# Minibinder variants against an LD-carboxypeptidase C-terminal domain-containing protein

The target was an LD-carboxypeptidase C-terminal domain-containing protein from Paenibacillus etheri.

Target sequence: MNALYTKSNSKSYHYQIMNLVSSDGAEQQAAFYRTFFEGHNDLYDFEYLWIRGNQMSGIVIGGNIRCFMKLAGTSYFPDPSNKILFLESLSGRANKIVSLFAQLQQVKYFDKCAGLILGSFTELESYNEFSIVEAYVKEISRIPIVKTSEIGHGSNSKCIIIGENITL

Starting binder sequence: MDFFFDDDFYLKLKAAASLPTPLERVLFLIDFTSDFYNQTDDEDEREQLSKLLRVFFRFRRRVRRAERRRRRRRRRGRRRR

Computed backbone of the complex, before any changes:
Amino acid sequence: MNALYTKSNSKSYHYQIMNLVSSDGAEQQAAFYRTFFEGHNDLYDFEYLWIRGNQMSGIVIGGNIRCFMKLAGTSYFPDPSNKILFLESLSGRANKIVSLFAQLQQVKYFDKCAGLILGSFTELESYNEFSIVEAYVKEISRIPIVKTSEIGHGSNSKCIIIGENITL
Amino acid sequence: MDFFFDDDFYLKLKAAASLPTPLERVLFLIDFTSDFYNQTDDEDEREQLSKLLRVFFRFRRRVRRAERRRRRRRRRGRRRR
Repeated sequence: MNALYTKSNSKSYHYQIMNLVSSDGAEQQAAFYRTFFEGHNDLYDFEYLWIRGNQMSGIVIGGNIRCFMKLAGTSYFPDPSNKILFLESLSGRANKIVSLFAQLQQVKYFDKCAGLILGSFTELESYNEFSIVEAYVKEISRIPIVKTSEIGHGSNSKCIIIGENITL
Repeated sequence: MDFFFDDDFYLKLKAAASLPTPLERVLFLIDFTSDFYNQTDDEDEREQLSKLLRVFFRFRRRVRRAERRRRRRRRRGRRRR
């Protein structure tokens, strides 16, 4: 995803395509059809809450946090300057997720970003541990932060376009 | 489980989105979903891809109907103008 963007300036759709055949599939199919074939924005229009700040703007980078961290130390690791970092995860409890954010801060990634979008952290949230990660990211960064439950591995997830310029 | 499939599908979805018409987009989605179906040995993946193909077949029918309706409206509009 991000590697393709970094080298080609192309966009990538972060979307759980198998949601179309999940138990919530009818709503997903309708939103997908309207967005992908009828030119509407149903899949891209997600709800969010501010953890810090009231505005962010920039080109979106990121994705699944474990996949994103595999790029660290390569030429494909995106330059964070003026970018919005989107991160989500299926698995991982507080210790694992905090460790991944700590690795990003070791390279000062949050010092340069225009904002942070926290998607669904499915396992973390199922154990009611999101507040631990929220506190940590607020401690290590000063940038605007939003939380959304609508982008990630949930069966009702929306789509975010990596490489798109957005304003929240 | 389907981590590799999900990433590969993101790239193909981008390619489909660049095609100019809804019909071209849905045909592209059917084509590469069929390719994944034929490549996998995993029965659970095959079942899920079969379900996804059926969704895209329904989309194709709906897209074709919408195109026929647009063509009829354009012909009626030209005759009245």

All structures and binding changes were computational predictions, not measurements.

## Aspartate in place of Pro22, proline in place of Leu52, methionine in place of Phe56

Predicted affinity was much lower with these binder swaps than for the starting design, which was kept. Leu52 and Phe56, in the binder's third helix, had both touched target Leu20; neither replacement did, and the binder shifted. Proline may have distorted that helix, while Asp22 put a charge against target Phe37.

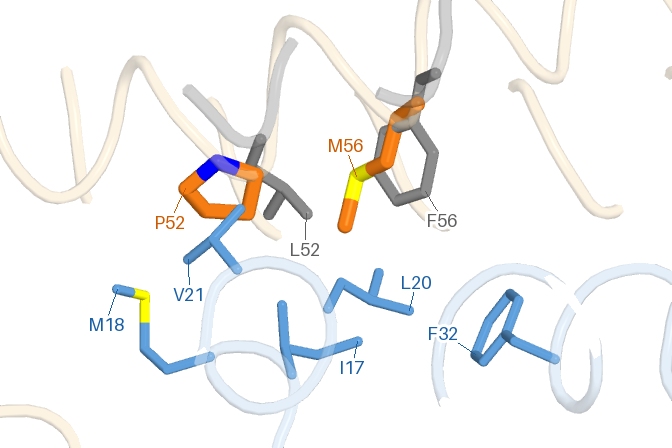
Proline in place of Leu52 and methionine in place of Phe56, with old side chains gray, new ones orange and target residues, including Ile17 and Leu20, blue. These views use one predicted model apiece and draw its polar contacts as dashes; the description keeps to bonds found in a majority of the models.

## Isoleucine in place of Gln48, tyrosine in place of Val55

This pair was predicted to diminish binding. Ile48 kept the contact with target Met18, and Tyr55 added a hydrogen bond to target Gln29. However, binder Phe56 lost target Leu20 and binder Phe59 lost target Gln29, suggesting that the bulky tyrosine disturbed its neighbors.

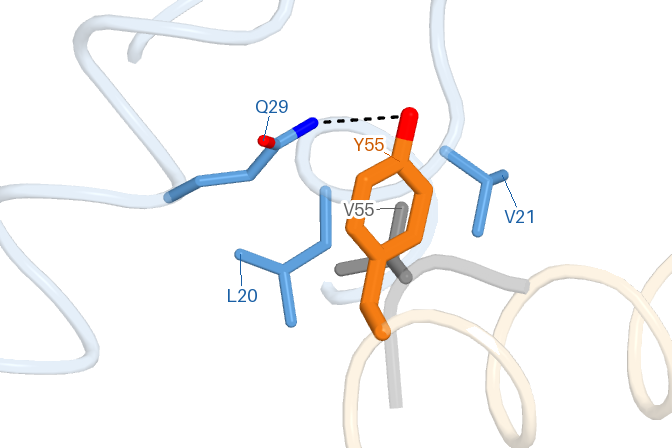
Tyrosine in place of Val55, near target Val21 and Gln29.

## Asparagine in place of Leu52, tyrosine in place of Phe59

Predicted affinity fell sharply, and the binder could not be placed reliably. Leu52 had rested on target Ile17, Leu20 and Val21, and binder Phe59 on target Gln29, Phe32, Tyr33 and Phe37. Added polar groups may have suited these largely hydrophobic surfaces poorly.

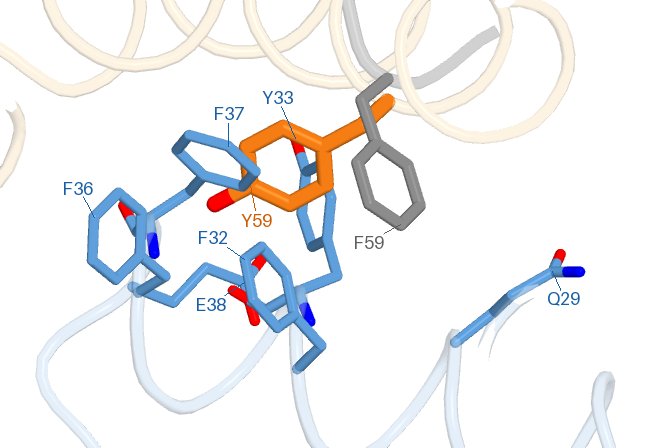
Tyrosine in place of Phe59, overlaid on the earlier pose beside target Phe32, Tyr33 and Phe37.

## Glutamate in place of Leu13, alanine in place of Lys51, glutamate in place of Val63

The variant had lower predicted affinity. Glu13, in the first helix, lost target Phe32 and Phe36, and Glu63 lost target Phe37 as the binder moved. Both glutamates hydrogen-bonded to target tyrosines, apparently a poor exchange for nonpolar packing. Ala51 still touched target Val21.

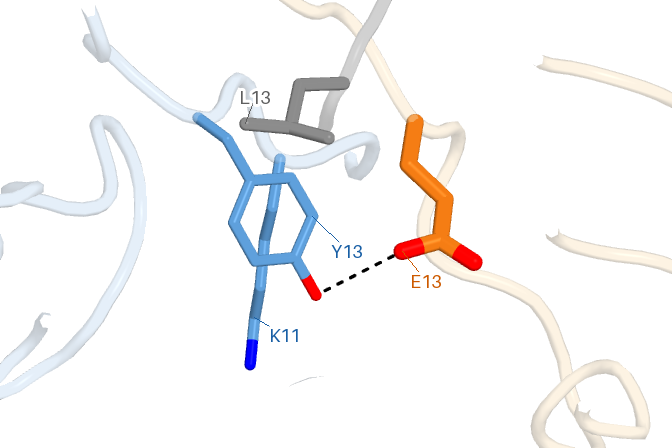
Glutamate in place of Leu13 near target Lys11 and Tyr13, with the old binder overlaid on the new pose.

## Valine in place of Tyr10, aspartate in place of Pro22, serine in place of Leu52

These swaps were predicted to diminish binding greatly, and no dependable placement emerged. Binder Tyr10 had spanned target Met1, Tyr13, His14 and Tyr15, probably more than valine could cover. The other swaps made two hydrophobic contact sites polar.

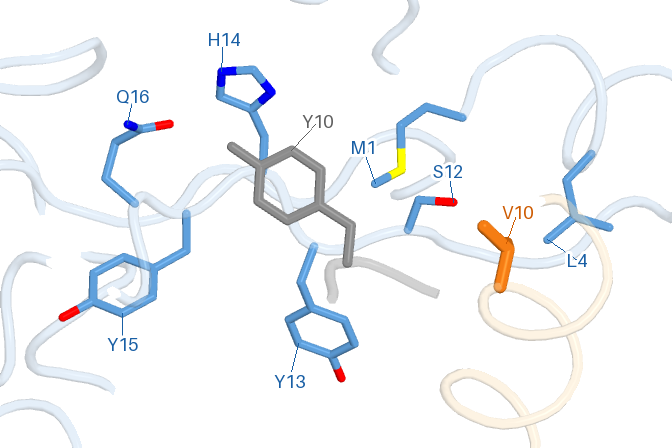
Valine in place of Tyr10, overlaid on the earlier pose near target Tyr13, His14 and Tyr15.

## Methionine in place of Phe3, tryptophan in place of Leu52, leucine in place of Phe56

Predicted affinity was lower. Trp52 reached target Phe32 but gave up target Ile17, Leu56 had no stable partner, and the binder shifted. Hydrophobicity without the matching shape seemed insufficient. Loop position 3 made no lasting contact before or after.

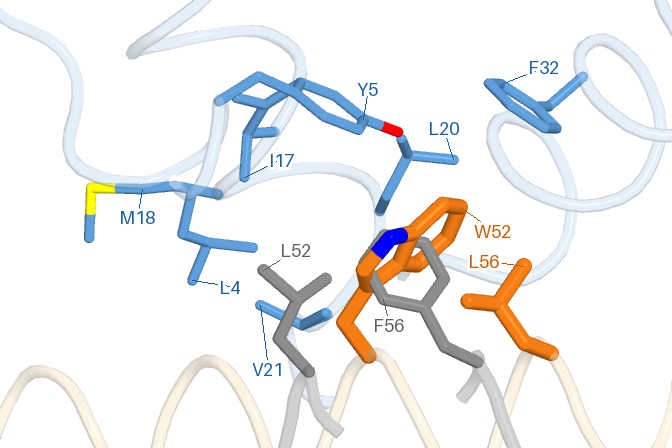
Tryptophan in place of Leu52 and leucine in place of Phe56, near target Ile17, Leu20 and Phe32.

## Leucine in place of Pro22, leucine in place of Phe56

The two leucines lowered predicted affinity. Leu22 still met target Phe37 in a shifted pose, but Leu56 again lost target Ile17 and Leu20, probably lacking the ring's reach. A new salt bridge between binder Arg62 and target Glu38 did not compensate.

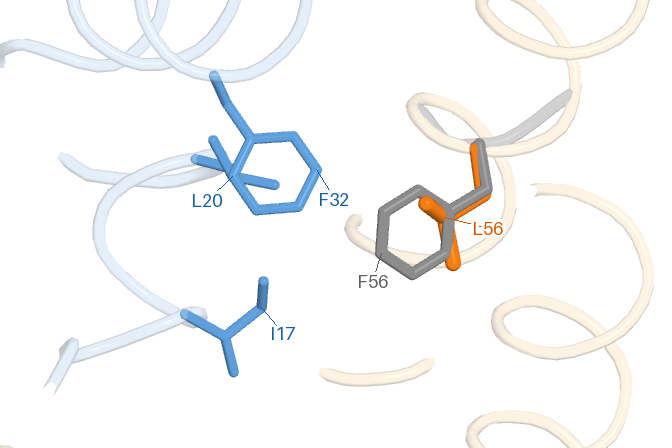
Leucine in place of Phe56, beside target Ile17 and Leu20.

## Glutamate in place of Leu52, serine in place of Arg62

A large drop in predicted affinity followed. The binder moved, and Glu52 only grazed target Ile17 and Val21, whereas Ser62 stayed against target Tyr33. A charge on the hydrophobic patch was the likelier cause.

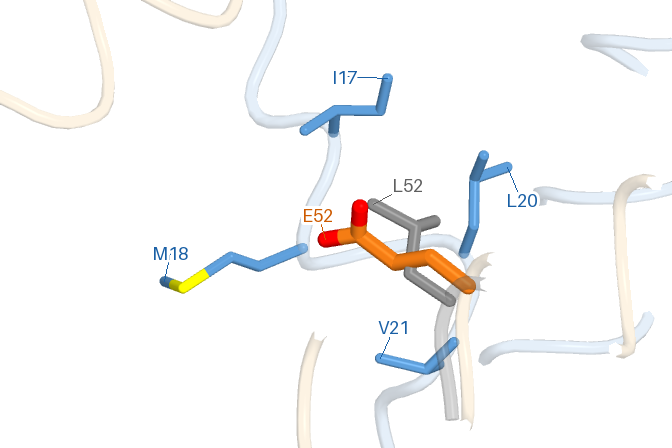
Glutamate in place of Leu52, near target Ile17, Leu20 and Val21.

## Asparagine in place of Lys14, methionine in place of Phe32

Predicted affinity was essentially unchanged, so the starting binder remained the best design so far. Asn14 traded a hydrogen bond to target Ser10 for contact with target Tyr13, perhaps an even exchange. Binder position 32 had no consistent target contact either way.

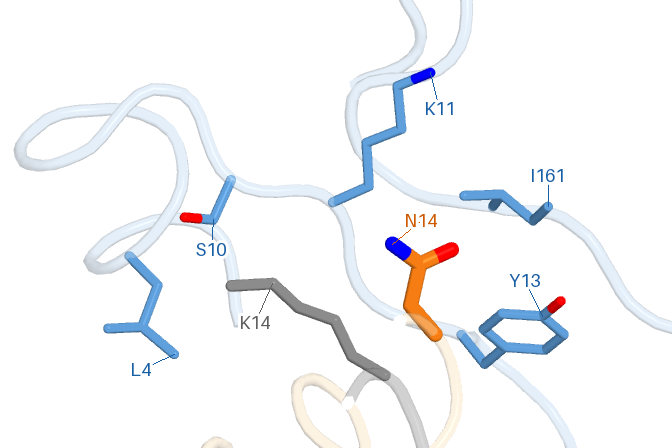
Asparagine in place of Lys14, near target Ser10, Lys11 and Tyr13.

## Tyrosine in place of Phe4, asparagine in place of Lys14, isoleucine in place of Val26

Together these were predicted to boost binding, and all were carried forward. Asn14 now hydrogen-bonded to the backbone of target Lys11, and binder Tyr10 formed a backbone-to-backbone hydrogen bond with target Tyr13. The larger Ile26 may have fitted more snugly on target Phe37, while Tyr4 made no stable contact. Since Asn14 had also appeared in a neutral variant, the gain could not be assigned to it alone.

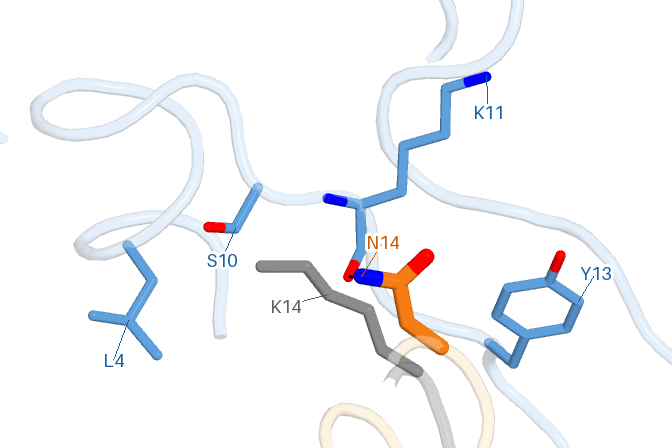
Asparagine in place of Lys14, beside target Lys11 and Tyr13.

## Threonine in place of Leu11, tyrosine in place of Ala17, asparagine in place of Val55

Against the new best design so far, predicted affinity was lower. Tyr17 reached target Phe32 and Phe36, and Asn55 hydrogen-bonded to target Gln29. Yet Thr11 lost target Leu4, the pose changed, and binder Tyr10 lost its backbone bond. The added ring may have displaced the first helix.

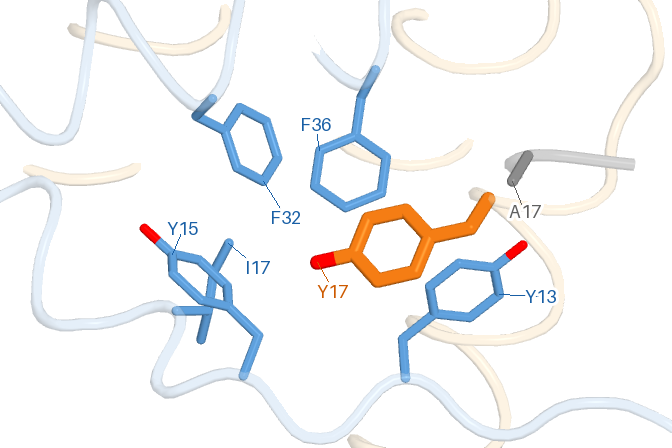
Tyrosine in place of Ala17, near target Tyr13, Phe32 and Phe36.

## Alanine in place of Val55, tyrosine in place of Phe56, leucine in place of Phe59

This variant's predicted affinity was far lower. Ala55 and Tyr56 only brushed the target, and Leu59 lost target Gln29 and Phe37. Packing along the third helix appeared to have loosened.

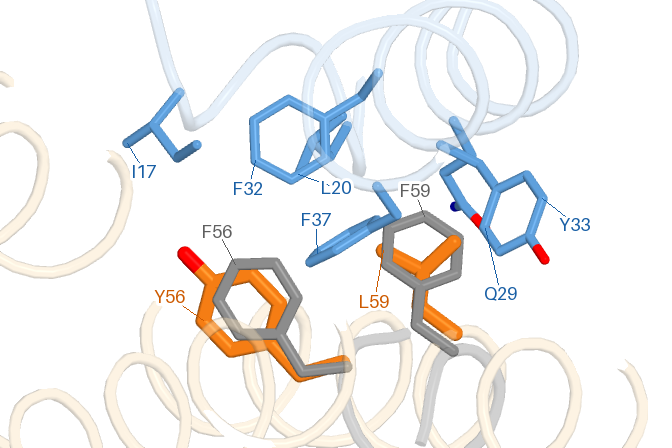
Leucine in place of Phe59 and tyrosine in place of Phe56, near target Leu20, Phe32 and Tyr33.

## Arginine in place of Tyr4, arginine in place of Lys51

Predicted affinity was higher, making this the best design so far. Arg51 kept lysine's contact with target Val21 and added a hydrogen bond to its backbone, plausibly through arginine's longer reach. Arg4 had no stable partner, but binder Phe3 gained target Ile17 and binder Leu29 gained target Phe37. Neither swap was tested alone.

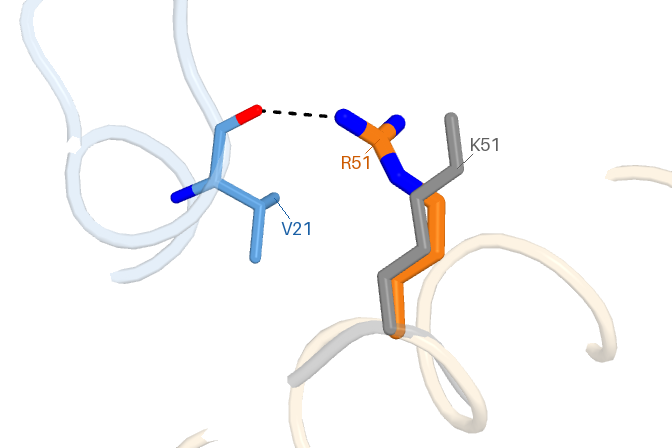
Arginine in place of Lys51, beside target Val21.

## Methionine in place of Pro22, lysine in place of Arg51, valine in place of Phe59

The combination was predicted to diminish binding strongly. Val59 lost target Gln29 and Phe32, probably being too small to span the aromatic cluster. Lys51 gave up the hydrogen bond to target Val21, while Met22 stayed on target Phe37.

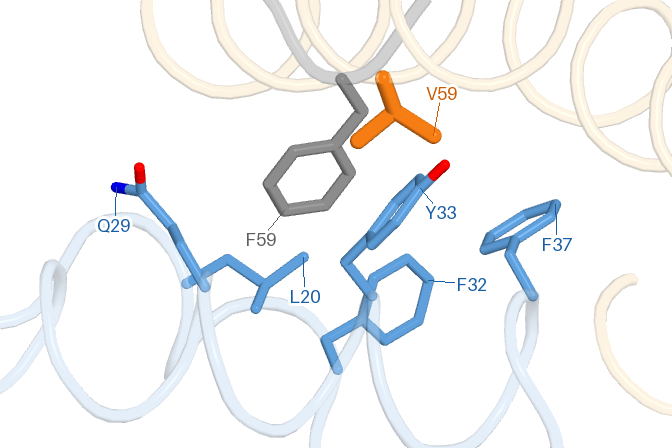
Valine in place of Phe59, near target Phe32, Tyr33 and Phe37.

## Histidine in place of Asp6, isoleucine in place of Leu29

Predicted affinity dropped steeply. Asp6 had only skimmed the target, and His6 made no lasting contact. Ile29, in the second helix, kept target Phe37 but lost target Phe32, while binder Tyr10 changed hydrogen-bond partners and binder Phe3 lost its contacts. Isoleucine's different branching may have mattered, but the local changes hardly explained so large a fall.

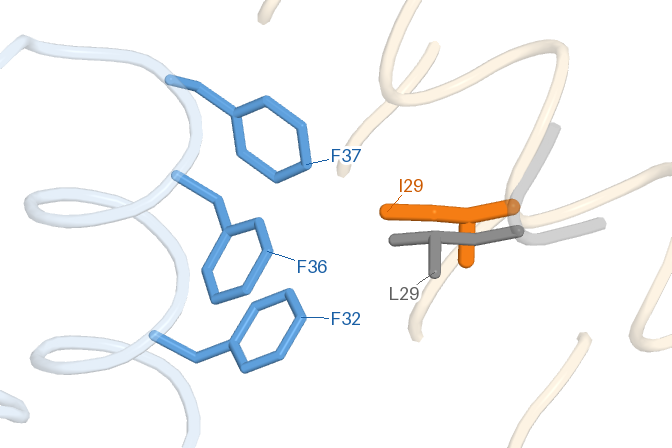
Isoleucine in place of Leu29, near target Phe32, Phe36 and Phe37.

## Tyrosine in place of Asp6, serine in place of Asn14, phenylalanine in place of Arg51

These swaps gave lower predicted affinity. Tyr6 settled against target Gln16 and Met18, and Ser14 kept the hydrogen bond to target Lys11 but no longer packed against it. Phe51, lacking a side-chain donor, lost the bond to target Val21, which may have contributed.

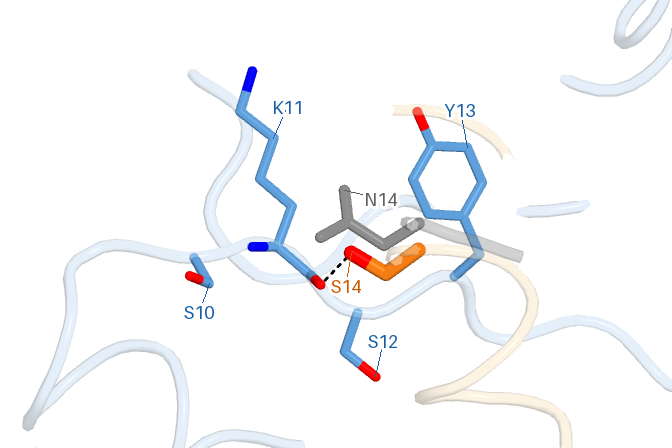
Serine in place of Asn14, near target Lys11 and Tyr13.

## Valine in place of Arg25, aspartate in place of Arg62

Replacing both arginines was predicted to diminish binding. Val25 could not reproduce the hydrogen bond to the backbone of target Phe36, though Asp62 stayed on target Tyr33. The binder shifted, suggesting that Arg25 had helped position it.

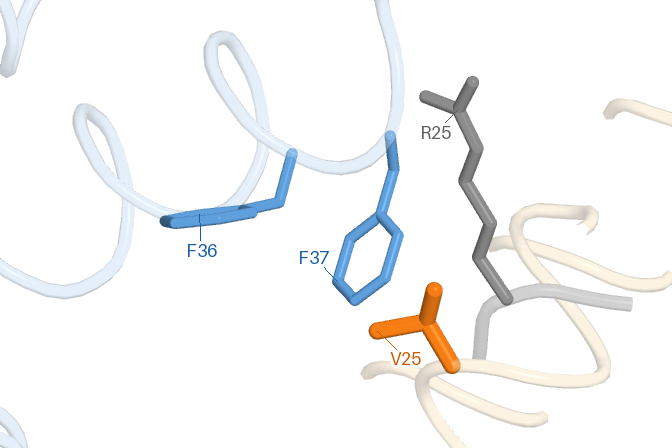
Valine in place of Arg25, beside target Phe36 and Phe37.

## The final design and what the predictions favored

The best design overall carried arginine in place of Phe4, asparagine in place of Lys14, isoleucine in place of Val26 and arginine in place of Lys51. Its predicted affinity was much higher than the starting binder's, and its interface was modelled with confidence.

Final binder sequence: MDFRFDDDFYLKLNAAASLPTPLERILFLIDFTSDFYNQTDDEDEREQLSRLLRVFFRFRRRVRRAERRRRRRRRRGRRRR

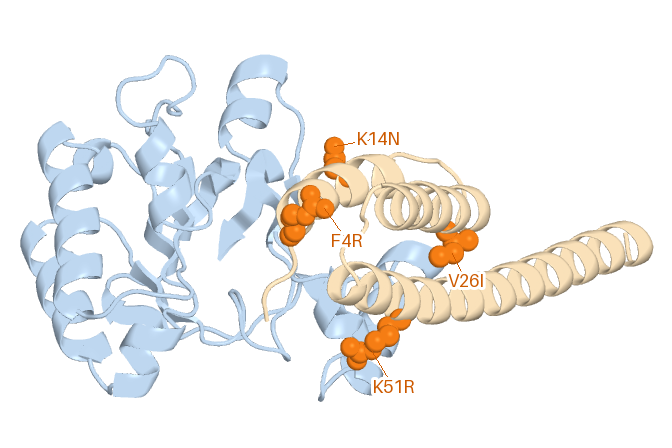
The final complex, with the target pale blue, the binder pale orange and the changed side chains as orange spheres.

The predictions favored closely fitted hydrophobic side chains on two target patches. Binder Leu52 and Phe56 covered target Ile17 and Leu20. Binder Leu13, Pro22, Ile26, Leu29, Phe59 and Val63 covered the target's aromatic cluster of Phe32, Tyr33, Phe36 and Phe37.

Around this core, they favored hydrogen bonds to the target's backbone: from binder Asn14, Arg25 and Arg51 to target Lys11, Phe36 and Val21, respectively. Binder Tyr10 supplied both broad packing and a main-chain bond to target Tyr13.

Because swaps came in groups, lessons about single positions remained inferences. Predicted affinity was lower in variants with polar residues, proline or tryptophan at binder position 52, replacements for phenylalanine at 56 or 59, charges at 13, 22 or 63, isoleucine at 29, or bulky rings at 17 or 55.